# A helical minibinder against a CheY-like receiver protein

A single phenylalanine is the only aromatic residue at the binding site on the target, a CheY-like response regulator receiver protein from Sphaerotilaceae. The site also includes several leucines and a few charged side chains. The binder is a 66-residue, three-helix minibinder. Every structure and binding outcome here comes from computation, and nothing has been measured.

Target sequence: MSTARRQVLYIEDEPLNAELMQALFEQRPHLDLVIAVDGAQAFALGPTIRPVLLLVDLRLPDCLGSELLPLLRLRFGWRQVPAVAVTAEHGFGGGSGAFVEVWHKPLDLDHVLQRLDEWLPPD

Starting binder: SEEEKRERFARLFKIAFVVVIKQSGLEEARKLFEEFKEVFKEEFSSEELEKIYDEAKEEALAELAQ

Binder helix 1 runs across target F43, the D62–L64 loop and the helix spanning E67 to R75. Binder helix 2 covers target L71, L74 and R75. Each mutant is made from, and compared with, the best design so far, called the reference.

## Helix 3 and the contacts of helices 1 and 2

The first mutant, K57→E, reverses a charge on binder helix 3, where the lysine has no stable contact with the target. The result is a predicted loss. The glutamate makes no stable contact either, so the interface offers no explanation.

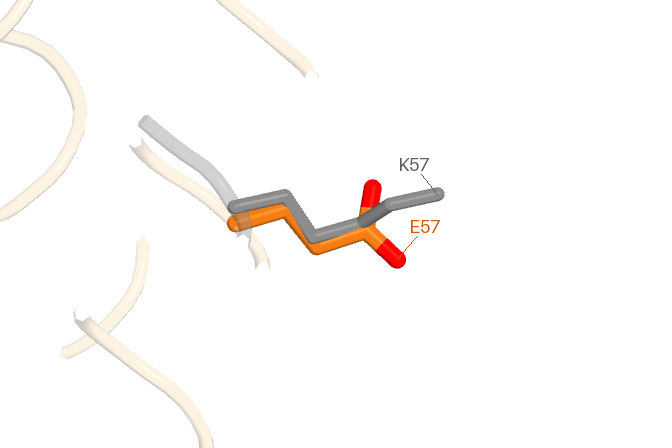
K57→E, with no target residue near enough to draw; close-ups show the old side chain in gray, the new one in orange and target residues in blue. These views use one predicted model apiece and draw its polar contacts as dashes; the text goes by what most predictions agree on, which may be fewer bonds.

The next mutant combines R8→E, Q23→Y, L32→F and F40→M. Binder R8 lies against target L64 and forms a salt bridge with E67. Q23 touches target P47 and hydrogen-bonds to R75 and the backbone of F43 and A44, while binder L32 and F40 meet R75 and L71, respectively. Predicted affinity decreases sharply, and the binder cannot be placed reliably. Repulsion between E8 and target E67 may contribute, but the four effects cannot be separated.

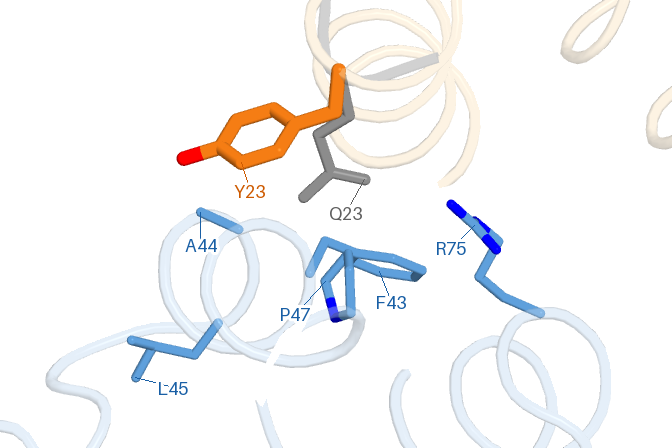
Q23→Y, overlaid on the reference pose, with target F43, A44, P47 and R75.

F36→G removes a helix 2 ring that rests on target L71 and L74. The swap is predicted to be deleterious and leaves the binding mode uncertain. Glycine probably uncovers the two leucines and may also loosen the helix.

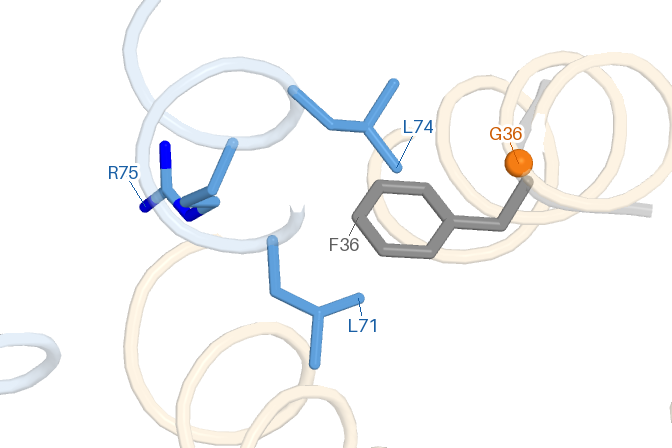
F36→G beside target L71, L74 and R75.

Four helix 1 swaps follow together: R8→K, F9→H, A16→G and Q23→S. They alter the salt bridge to target E67, the contacts of F9 with L71 and A16 with F43, and the hydrogen bonds of Q23. This mutant is predicted to bind far more weakly, with no dependable pose. Shorter or less hydrophobic side chains may weaken several contacts at once, though no single swap can be blamed.

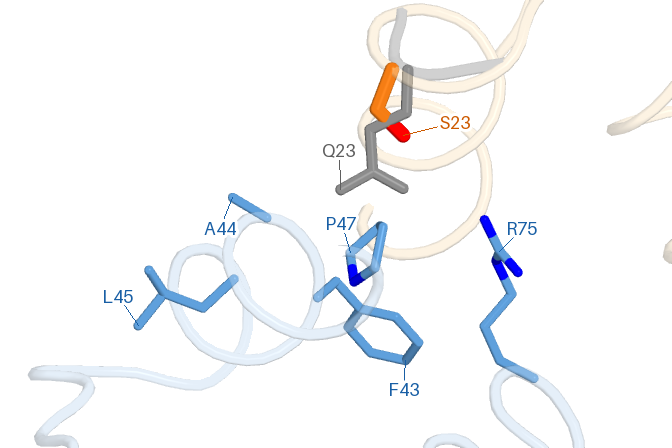
Q23→S, superimposed on the reference pose, near target F43, A44, P47 and R75.

R8→H changes only the arginine that meets target L64 and E67. Predicted affinity decreases, and the new contacts are unresolved. Histidine is shorter and mostly uncharged at neutral pH, so it is likely a poor substitute in the salt bridge.

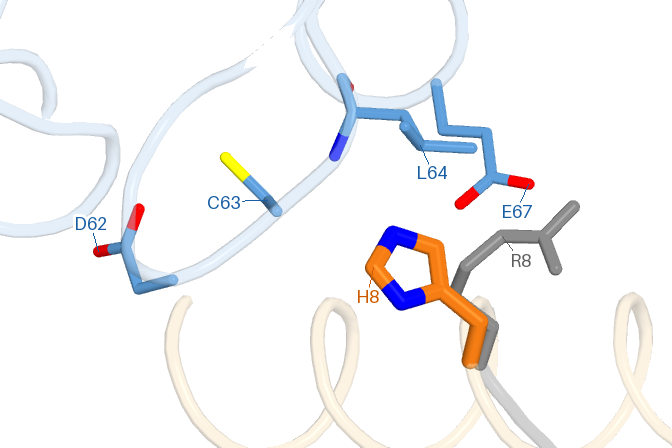
R8→H next to target L64 and E67.

## The surface around target L71

Binder L12, on helix 1, nestles among target C63, E67, L68 and L71. L12→Q produces a large predicted loss, and the complex is no longer well defined. A polar amide is probably costly to bury in this largely nonpolar pocket.

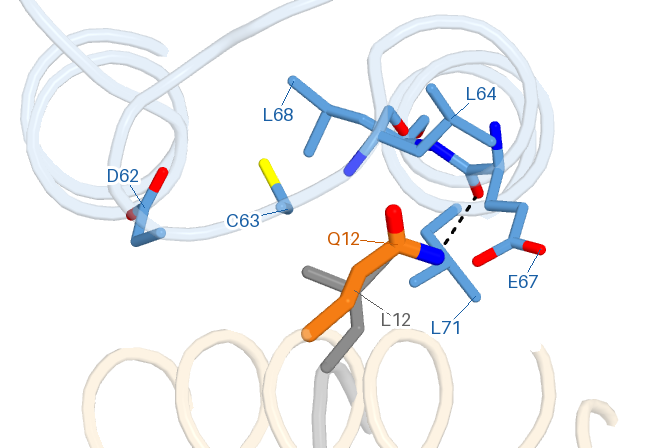
L12→Q among target C63, E67, L68 and L71.

F36→E puts an acid in place of the ring covering target L71 and L74. It is predicted to be strongly deleterious, and no reliable arrangement emerges. The loss exceeds that with glycine, plausibly because a charge against the leucines adds a penalty beyond the missing ring.

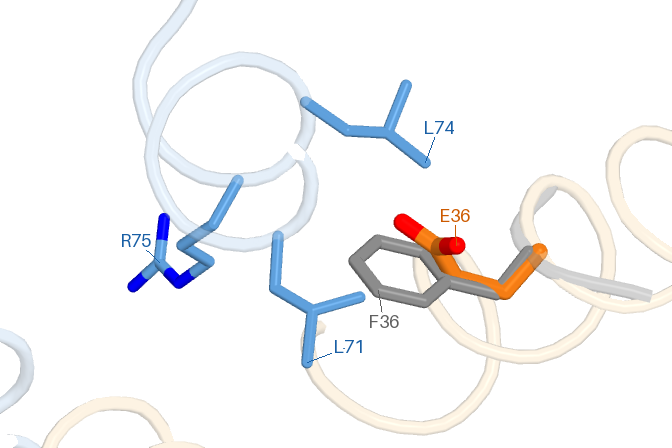
F36→E, overlaid on the reference pose, with target L71, L74 and R75.

Another mutant carries S24→E, F36→L, A56→F and E63→Y. Binder S24 hydrogen-bonds to target R75 and F36 covers the same two leucines, whereas A56 and E63 on helix 3 make no lasting contact. The set is predicted to bind more weakly, and its placement is doubtful. Leucine may cover less surface than the ring, but its effect is not isolated.

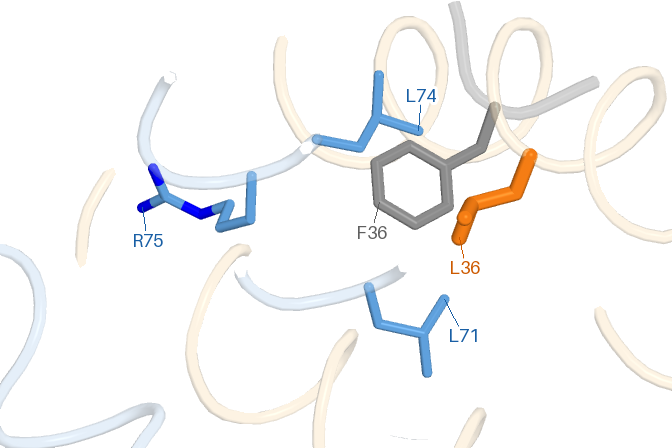
F36→L facing target L71, L74 and R75.

L12→M replaces the branched side chain between target C63, E67, L68 and L71 with a linear, flexible one. Predicted affinity decreases steeply, without a trustworthy pose. Since methionine is also nonpolar, the pocket appears to select for shape as well as hydrophobicity.

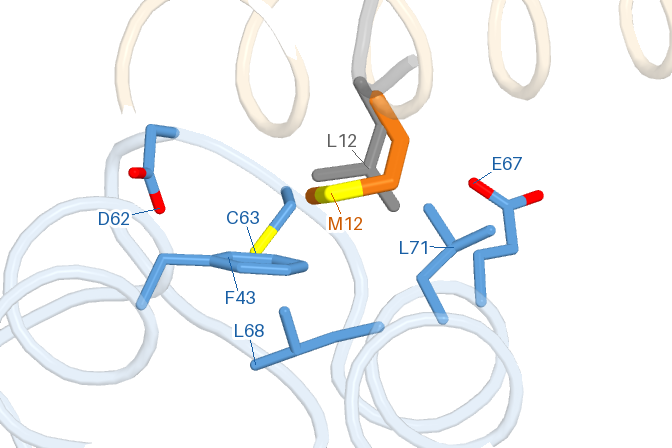
L12→M with target C63, E67, L68 and L71.

V20→Y enlarges a helix 1 residue that touches target R75. The outcome is a predicted loss, with the tyrosine's contacts undetermined. Aromatic rings can stack on arginine, but there may be too little room here.

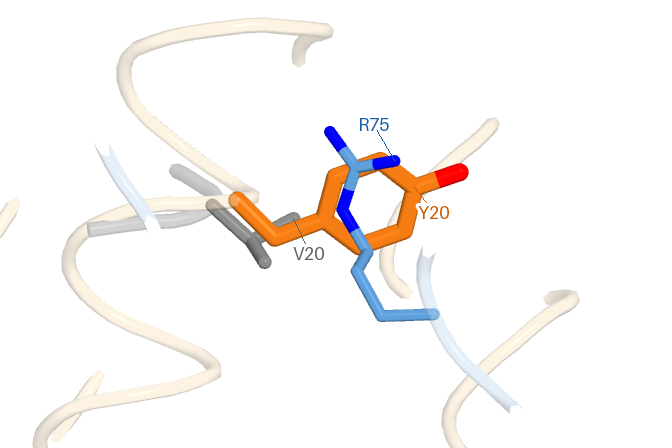
V20→Y beside target R75.

F40→M, now alone, replaces a helix 2 ring lying against target L71. It is predicted to be deleterious, and the docking becomes uncertain. A flexible chain may support the leucine less well than a flat ring does.

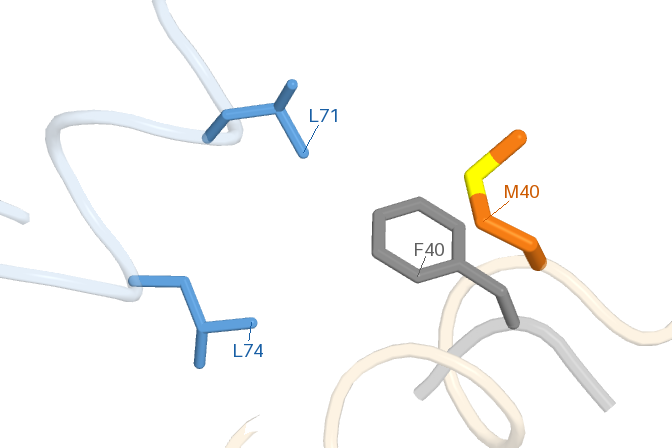
F40→M near target L71 and L74.

## The target-facing side of helix 1

A16→I enlarges the small binder residue touching target F43. This mutant is predicted to bind much more tightly and becomes the reference. I16 reaches both F43 and L71, probably filling space between them. Elsewhere, binder F13 takes over from F9 against L71, E35 meets L74, and Q23 settles against A44 while losing its hydrogen bonds to R75 and the F43 backbone. These rearrangements may share in the gain.

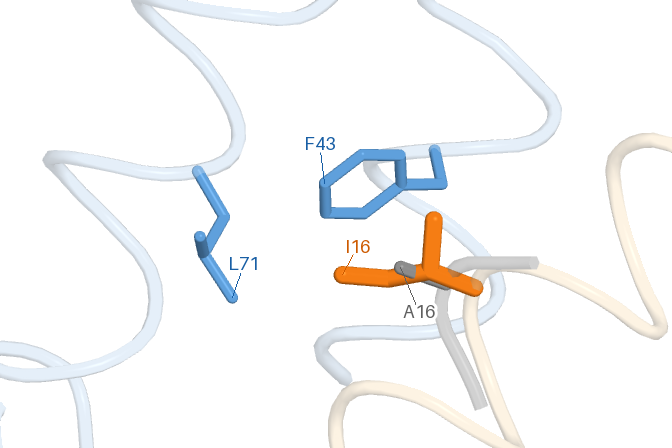
A16→I with target F43 and L71.

In the new reference, binder F9 rests against target E67. F9→Y gives a predicted gain and is carried forward. Tyrosine keeps the same contact, and its hydroxyl may suit the charged surroundings, although no new hydrogen bond is evident.

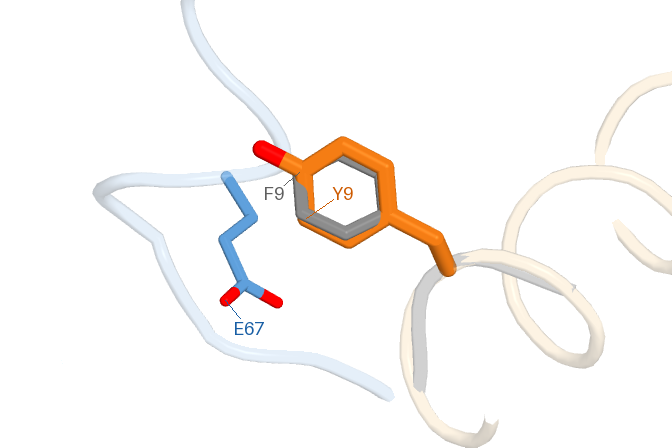
F9→Y beside target E67.

L12→F introduces a ring at the position contacting target C63, E67, L68 and L71. A large predicted loss follows, and the binder's position is unclear. The ring is probably too bulky, which agrees with the glutamine and methionine results in suggesting a pocket closely matched to leucine.

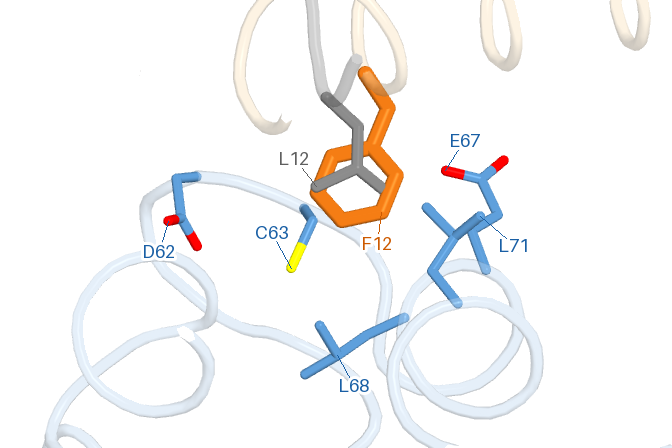
L12→F among target C63, E67, L68 and L71.

## Helix 2 and the binder's N-terminus

F40→Y adds a hydroxyl to the binder ring that meets target L71. The mutant is predicted to bind more weakly. Y40 still touches L71, so the contacts do not account for the difference.

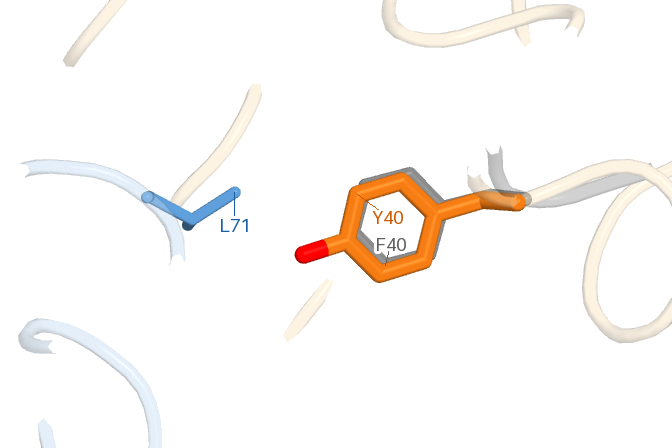
F40→Y next to target L71.

The next mutant joins F40→Y with I16→A, E35→L and V39→A. In the reference, binder F40 touches target L71, I16 spans F43 and L71, and both E35 and V39 meet L74. Predicted affinity increases, and all four swaps enter the reference. A16 retains only F43, Y40 stays on L71, L35 lies against L74, and A39 just grazes it. A salt bridge between binder E28 and target R75 disappears.

Leucine is a plausible better partner for L74 than glutamate, but no mutant tests that swap alone. The set succeeds in the prediction despite undoing the earlier A16→I gain and including a swap that was unfavorable by itself, so these effects may depend on context.

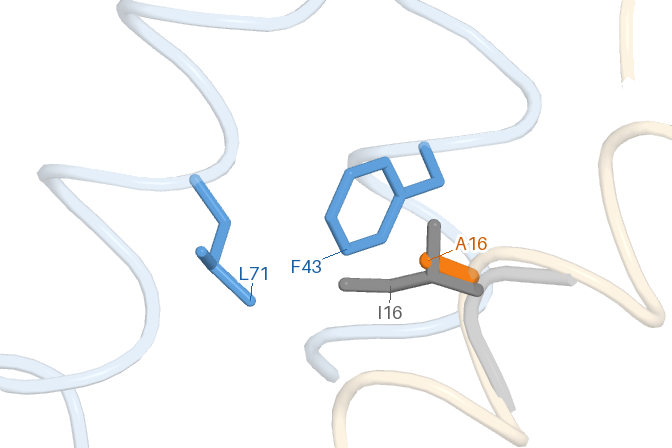
I16→A with target F43 and L71.

E2→M changes a residue at the start of binder helix 1 that has no persistent target contact. It is predicted to be neutral and is not kept. Methionine also stays clear of the target, consistent with a position outside the interface.

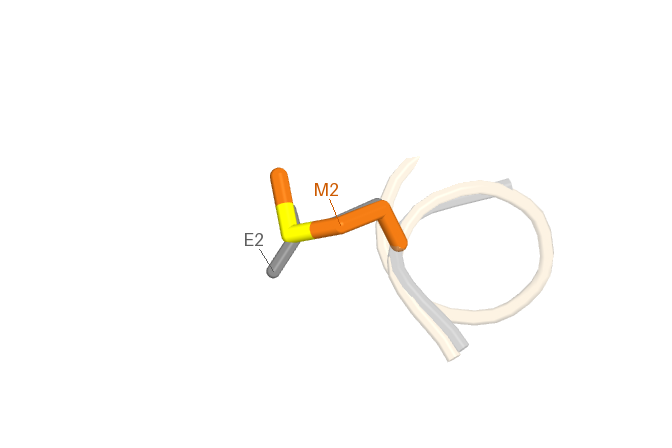
E2→M, with no target residue close enough to show.

## The complete interface

The best design is the reference carrying F9→Y, E35→L, V39→A and F40→Y, with position 16 back at alanine. It is predicted to bind much more tightly than the starting binder, and its interface is modelled with confidence.

Final binder: SEEEKRERYARLFKIAFVVVIKQSGLEEARKLFELFKEAYKEEFSSEELEKIYDEAKEEALAELAQ

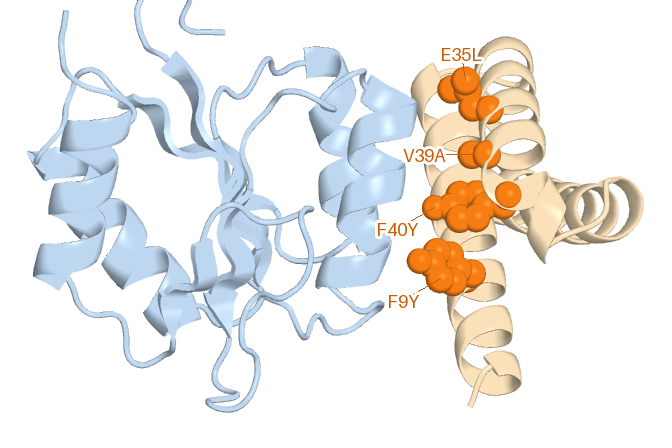
The final complex, with the target in pale blue, the binder in pale orange and side chains that differ from the start as orange spheres.

The predictions favor nonpolar coverage of target L71 and its neighbors. Binder position 12 is the most demanding, preferring leucine to glutamine, methionine or phenylalanine. Phenylalanine is favored at 36, against L71 and L74, and F13 and an aromatic residue at 40 complete the cover of L71. Beside target E67, the preferred residues are arginine at 8, for the salt bridge, and tyrosine at 9. Binder I15, A16 and V19 supply nonpolar contacts along target A40, F43 and A44, while L32 meets R75 and L35 meets L74.

Isoleucine at 16 is strongly favored in the starting background, whereas alanine there, like L35, A39 and Y40, is supported as part of the final combination. The predictions argue against replacing L12, putting glycine or an acid at 36, and using histidine at 8, tyrosine at 20 or methionine at 40. Even a charge reversal away from the interface, as at 57, can carry a predicted cost.